# An antibody Fv against ribosomal protein L7Ae

The surface covered on ribosomal protein L7Ae from Acidaminococcaceae consisted of two helices and the strands and loops beside them, mixing hydrophobic side chains with charged ones. All structures and binding outcomes here were computed, not measured.

Target: MSEKDVAGALGLAQKAGKISSGDLGVKDALSGGKAKLLVIAADASPNTVKELKFLAEKASVPVISCMKRTELGLCIGKAPRAAVAVMDNGFAGLIMKKWNM

Starting Fv: VH: QVQLQESGPGLVKPSETLSLTCTVSGYSSSSGPGLGWIRQPPGKGLEWIGSINYLGVTAYNPSLKTRVTISVDTSKNQFSLKLSSVTAADTAVYYCARRGRVYSGESRILYNLRGIWGQGTMVTVSS VL: QSALTQPPSASGSPGQSVTISCTGTSSEYYWWNEYSWYQQHPGKAPKLMIYEDENRPSGVPDRFSGSKSGNTASLTVSGLQAEDEADYYCSSSPFFFVLVFGGGTKLTVL

Here is the predicted structure of the unmutated complex.
Amino acid sequence: MSEKDVAGALGLAQKAGKISSGDLGVKDALSGGKAKLLVIAADASPNTVKELKFLAEKASVPVISCMKRTELGLCIGKAPRAAVAVMDNGFAGLIMKKWNM
Amino acid sequence: QVQLQESGPGLVKPSETLSLTCTVSGYSSSSGPGLGWIRQPPGKGLEWIGSINYLGVTAYNPSLKTRVTISVDTSKNQFSLKLSSVTAADTAVYYCARRGRVYSGESRILYNLRGIWGQGTMVTVSS
Amino acid sequence: QSALTQPPSASGSPGQSVTISCTGTSSEYYWWNEYSWYQQHPGKAPKLMIYEDENRPSGVPDRFSGSKSGNTASLTVSGLQAEDEADYYCSSSPFFFVLVFGGGTKLTVL
């Protein structure tokens, strides 16, 4: 697993307009069927992890853990983020491959 | 309701490729969370080989990663396992198993489908 | 290789309770780990007994219970019966499609 490679791919997905972030953005992407991958920061709180894993499982969306909240926000040019939703199958596949390396 | 069936040759020669298929019935693979392959050498414990999701993205056990390929044919609800360059150490019972939940609107019951395993198929690697 | 440690064996008399432990590697973010337990009789496929730390699938008796404290999961079998004699495996799936198994525990009913 290489966090630097995942961060790079998330940055590309953000530039392509394929990232949703922030509490409402992530939850809307999951419930609306737009999320293809959920990335949750490793240091997200227990309640956040439990809630988001539940929502992602309900939506049949894969979940990975990568980076701390500060790094996850930084790689998409944002303030610290507990989670981001990837809304494109191509980017989701790329990110999961880099994460699984 | 969901049923999994492994199929493939029971005997494979050393250095060849082990090839198995898991057929899923009672649930569409295009709408499900995916499938895992697990093996168990005789008298030994369970070993995860790898998994594949509905996007075709795979994750593999690092000890097997260079030799394993898992794929899906969603039109046939079939998952395939290929393990190359086999040796006697690859002799095992091979299982496919399903992961995921089904959300029921009224009851809100979540079912962990990872409790659904095939019956297993023995593969022996021998000259 | 498994990163989950189980005792290789456990035993109890009929009617008693036995607890089998499953310990993952220490982690600052231990709450990510979700544990499952499988029962396997000789010659049979594993059967899911507990998922998501503490939930029983339909058809599993309530004398099987699961719990988690930190990075240690426990399976408790109360009211021990002869048919409970089997191998028990824990598994952890910290992320969607990554799976780790413990080495297994042989439960003997005395």

Numbering runs sequentially along each chain. At the start, the light chain laid aromatic rings against target I40, P46, V49, P62 and W99. Salt bridges joined light E34 to target K53 and heavy R101 to target E57, while heavy CDR-H2 reached target N89, M96 and N100.

## Round 1

Heavy Y54->Q was paired with light Y29->G. The heavy tyrosine had grazed target K36, S60 and P62; the light one had rested on target A42 and D43. Against the starting design, the predicted advantage lay heavily with the original. The variant could not be placed reliably, so neither lost ring could be singled out.

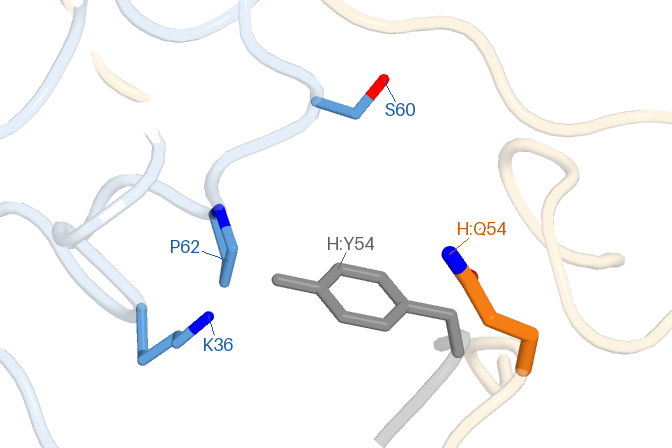
Heavy Y54->Q, laid onto the earlier pose near target K36, S60 and P62, with old side chains gray, new ones orange and target residues blue. Each close-up shows one of several predicted models, with close polar atoms joined by dashes; a bond that most other predictions lack is treated as absent in the text.

## Round 2

Light Y29->M replaced the ring on target A42 and D43, and light P94->R replaced a proline that brushed target K53. The variant showed much poorer predicted binding. Its pose was uncertain, though arginine may have loosened CDR-L3 or brought positive charge too near the lysine.

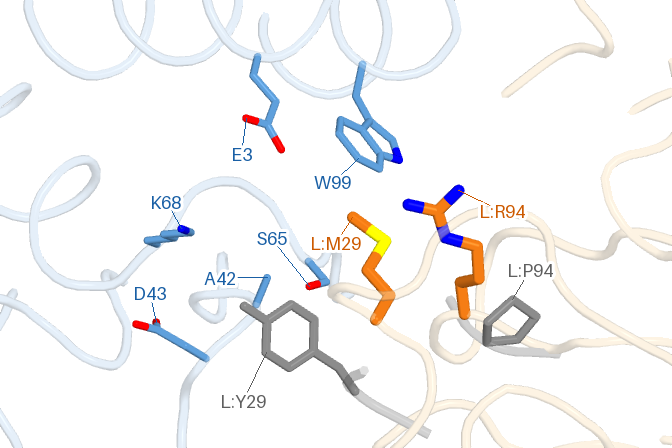
Light Y29->M and P94->R, with target residues including A42, D43 and S65.

## Round 3

Heavy S31->Y and Y60->W changed residues in marginal contact with target S60 and N100, respectively, while light F95->P removed a ring lying on target S65 and W99. The set underperformed the starting design in predicted binding. No dependable pose emerged; lost phenylalanine packing was one plausible cause.

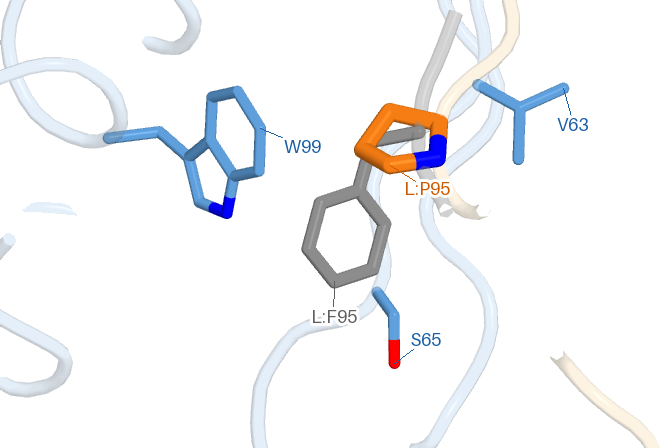
Light F95->P beside target V63, S65 and W99.

## Round 4

Heavy R101->H and light E34->L altered the salt-bridge partners of target E57 and K53. Light F97->W enlarged a ring that skimmed target P62 and M96. Affinity was estimated to be far lower than the starting design's. No reliable pose was found, but giving up two complementary charges probably contributed.

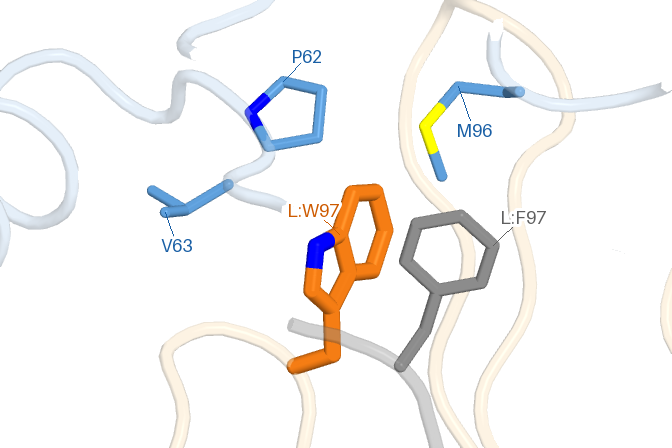
Light F97->W near target P62, V63 and M96.

## Round 5

Heavy G34->F added a ring in CDR-H1 where there had been no steady contact, and heavy T58->A changed a residue with a backbone hydrogen bond to target N100. Predicted binding rose sharply, and this became the best design so far.

Heavy F34 packed on target P62, which light F96 left. Heavy A58 only grazed target M96, but heavy Y60 took over the bond to N100. Heavy Y103 also gained target F54, and light P94 a backbone hydrogen bond to target K53. Aromatic rings stack well on proline, a likely benefit, although the two substitutions were not separated.

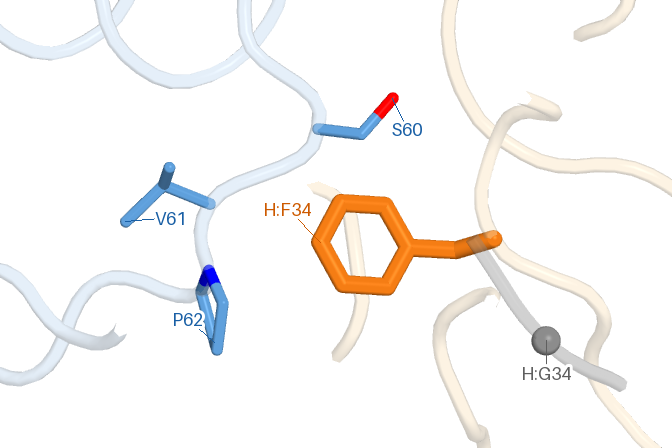
Heavy G34->F beside target S60, V61 and P62.

## Round 6

Heavy N53->F came with light F96->D and F97->Y. The asparagine had brushed target S60 and P62; light F96 had lain on target A56 and E57, and light F97 on target P62, V63 and M96. Against the best design so far, the prediction was about a tie, and the set was not kept.

Heavy F53 packed on target P62 and M96, while light Y97 hydrogen-bonded to the target V63 backbone and touched W99. Light D96, however, sat near target E57, and repulsion between these acids may have cancelled the gains.

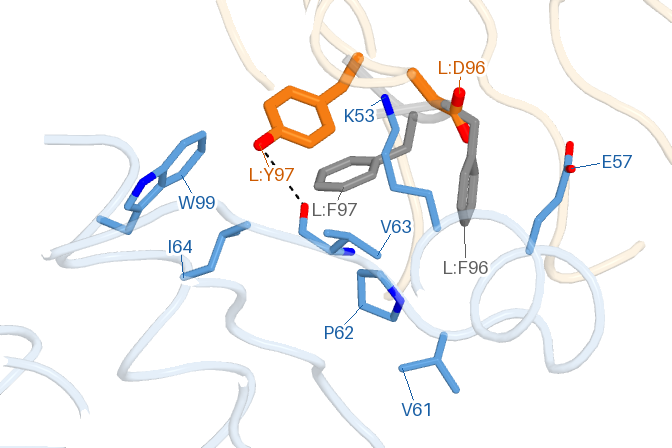
Light F97->Y and F96->D, with target residues including E57, V63 and W99.

## Round 7

Heavy G32->R, V57->I and L110->R were combined. The glycine had barely reached target S60, the valine had covered target P62 and M96, and the leucine had no steady partner. The variant showed better predicted binding and became the best design so far.

Heavy R32 made a backbone hydrogen bond to target S60, heavy I57 kept the valine's partners, and heavy R110 made no steady contact. The added bond or fuller hydrophobic packing could explain the gain.

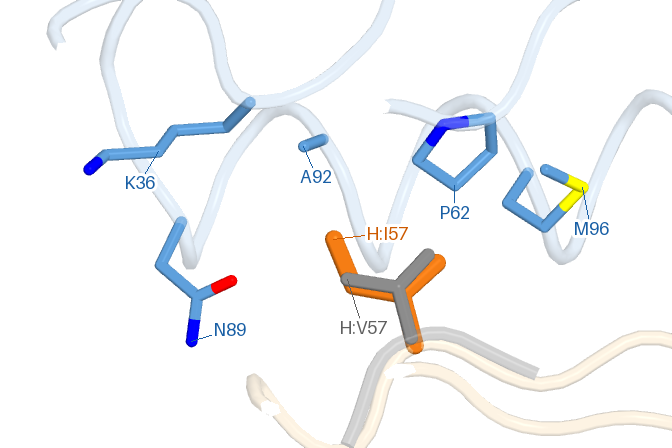
Heavy V57->I, with target residues including P62, A92 and M96.

## Round 8

Heavy Y60->Q accompanied light Y29->I and W31->A. Heavy Y60 had a backbone bond to target N100, and light Y29 lay on target A42 and D43. Light W31 covered target P46 and V49 and hydrogen-bonded to the A44 backbone. The set was predicted to fall far short of the best design so far.

Heavy Q60 kept its bond, but both light positions lost contact, and light W32 lost its bonds to target A42 and K53. CDR-L1 apparently loosened, since alanine cannot cover what an indole does.

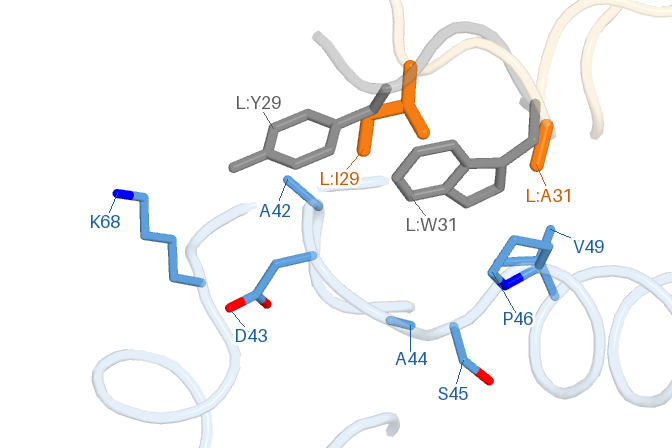
Light W31->A and Y29->I, with target residues including A42, A44, P46 and V49.

## Round 9

Heavy A59->I enlarged a residue just touching target M96 and N100. Heavy R101->Y replaced one that packed on target E57 and made a backbone hydrogen bond to it. Affinity was estimated to be lower than that of the best design so far.

Heavy I59 reached target M96, W99 and N100, but light V98 lost W99. Heavy Y101 still touched target E57, without the bond. Crowding near the tryptophan or lost positive charge may have outweighed the added packing.

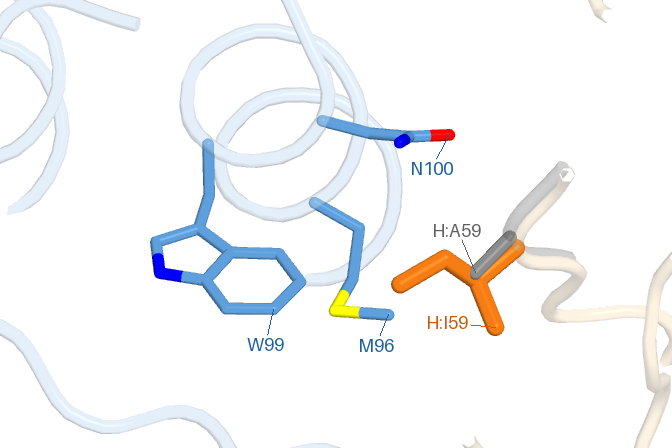
Heavy A59->I beside target M96, W99 and N100.

## Round 10

Light Y29->L, W32->A and F97->L replaced three rings. Light Y29 had touched target A42 and D43, and light F97 target P62 and M96. Light W32 had spanned target I40, V49, K53 and S65, with hydrogen bonds to A42 and K53. Predicted binding dropped steeply. No trustworthy pose remained, plausibly because so much hydrophobic cover went at once.

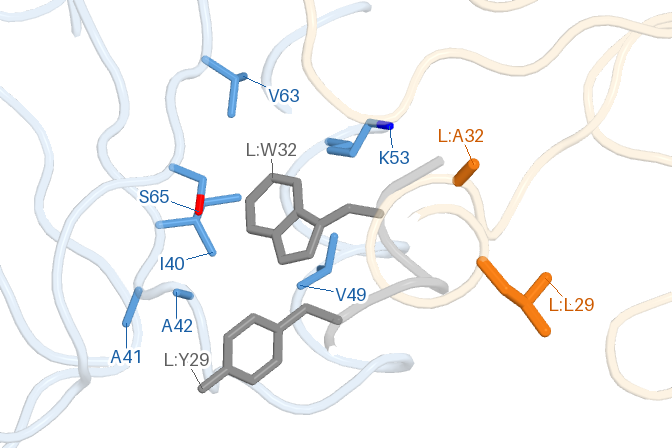
Light W32->A and Y29->L, with target residues including I40, A42, V49 and K53.

## Round 11

Heavy R101->F changed the arginine against target E57, and light F97->S the ring on target P62 and M96. The predicted advantage went to the best design so far by a wide margin.

Neither new residue held a steady contact, and light W31 and W32 lost bonds to the target backbone. Phenylalanine offers an acid no charge partner, and serine is small and polar for a hydrophobic patch; either could have unsettled the interface.

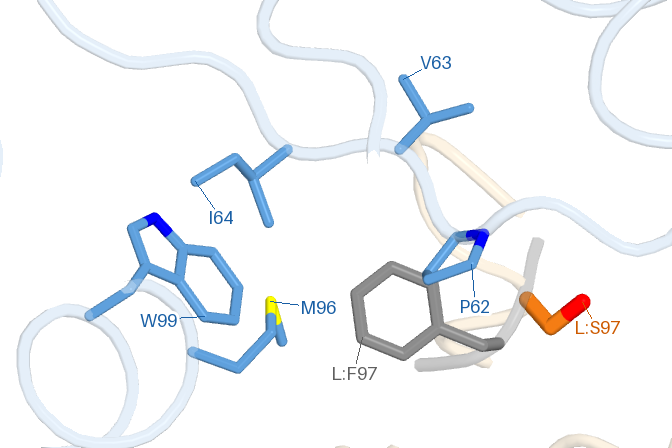
Light F97->S, with target residues including P62, V63 and M96.

## Round 12

Heavy N53->G, A59->G and R114->K came together. The asparagine had hydrogen-bonded to the target S60 backbone, the alanine had skimmed target M96 and N100, and the arginine had formed a salt bridge with target E57. The variant showed much poorer predicted binding.

Heavy G53 and K114 made no steady contact, and heavy Y60 lost its bond to target N100. Two glycines may have made CDR-H2 too flexible, while lysine kept arginine's charge without reproducing its salt bridge.

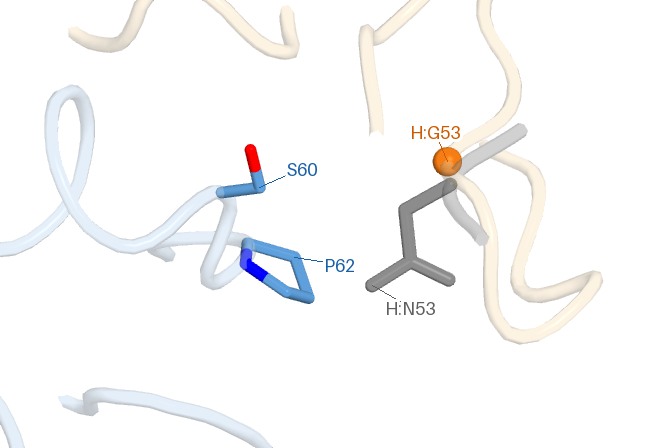
Heavy N53->G near target S60 and P62.

## Round 13

Heavy I57->V shortened the residue on target P62 and M96. Heavy Y60->L and light P94->R changed residues with backbone bonds to target N100 and K53, respectively. In predicted binding, the set greatly underperformed the best design so far.

Heavy V57 kept only target M96, heavy L60 lost contact, and heavy Y103 left target F54 and K58. Light R94 retained its bond, so the visible damage lay in the heavy chain, though its cause was not isolated.

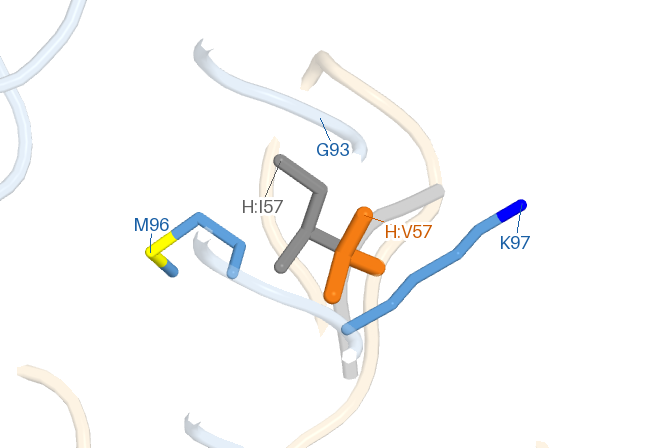
Heavy I57->V near target G93, M96 and K97, with the old binder laid onto the new pose.

## Round 14

Heavy Y54->R and L55->P changed residues packed on target S60 and on target K36 and N89, respectively. Light V98->L lengthened one lying on target W99. Affinity was estimated to be far below that of the best design so far.

Light L98 stayed on target W99, but heavy R54 lost contact and heavy P55 barely reached target N89. Heavy N53 lost its bond to target S60, although heavy R99 gained one. Proline's constrained backbone may have distorted CDR-H2.

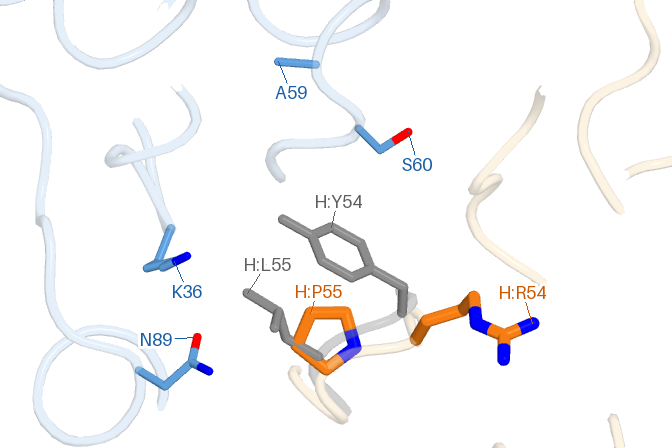
Heavy L55->P and Y54->R near target K36, A59, S60 and N89.

## Round 15

Heavy P33->Y and L55->N were joined by light Y29->I. The proline had no steady partner, the leucine lay on target K36 and N89, and the tyrosine on target A42 and D43. Predicted binding went up, and the substitutions were kept.

Heavy Y33 and N55 made backbone hydrogen bonds to target S60 and N89, respectively. Heavy I57, A59 and R99 gained packing on target A92, M96 and E57, in that order. These gains apparently outweighed the contacts lost by light I29 and heavy Y103, and light W31's lost bond to target A44. Light Y29 was thus dispensable, at least in this setting.

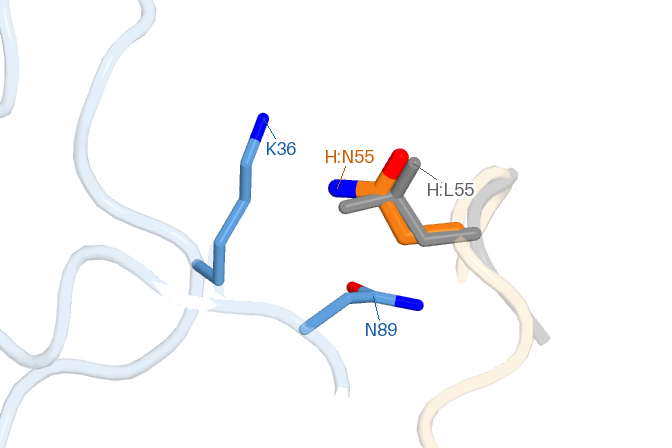
Heavy L55->N beside target K36 and N89.

## What the target favored

The best design overall combined rounds 5, 7 and 15. It had a confidently modelled interface and far better predicted binding than the start.

Final Fv: VH: QVQLQESGPGLVKPSETLSLTCTVSGYSSSSRYFLGWIRQPPGKGLEWIGSINYNGIAAYNPSLKTRVTISVDTSKNQFSLKLSSVTAADTAVYYCARRGRVYSGESRIRYNLRGIWGQGTMVTVSS VL: QSALTQPPSASGSPGQSVTISCTGTSSEIYWWNEYSWYQQHPGKAPKLMIYEDENRPSGVPDRFSGSKSGNTASLTVSGLQAEDEADYYCSSSPFFFVLVFGGGTKLTVL

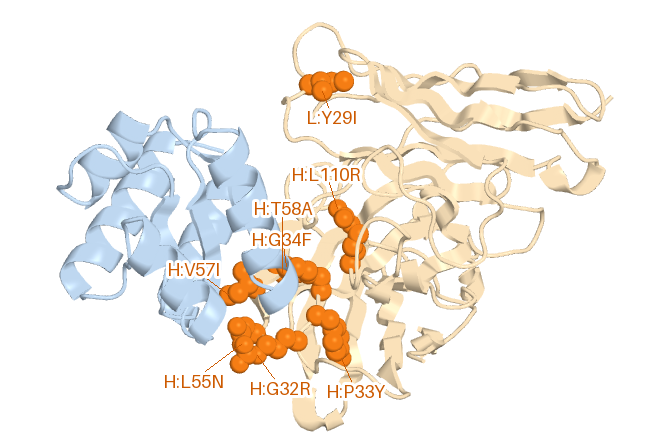
The final complex, with the target pale blue, the binder pale orange and side chains differing from the start as orange spheres.

The predictions favored hydrophobic cover on two patches. Target P62 and M96 took rings at heavy F34 and light F97 and a branched side chain at heavy I57. Target P46, V49 and I40 were covered by the large aromatics light W31, W32 and F95. Around these patches, heavy R32, Y33 and N53 hydrogen-bonded to target S60, heavy N55 to target N89, and heavy Y60 to target N100, all through backbone atoms. Light E34 supplied an acid for target K53, and arginine appeared to suit the neighborhood of target E57.

Because substitutions always came in groups, the cautions are inferences. The predictions argued against shrinking light W31, W32, F95 or F97, replacing heavy R101 or Y60, putting glycine or proline into CDR-H2, and adding acids beside target E57, where light E52 already sat close.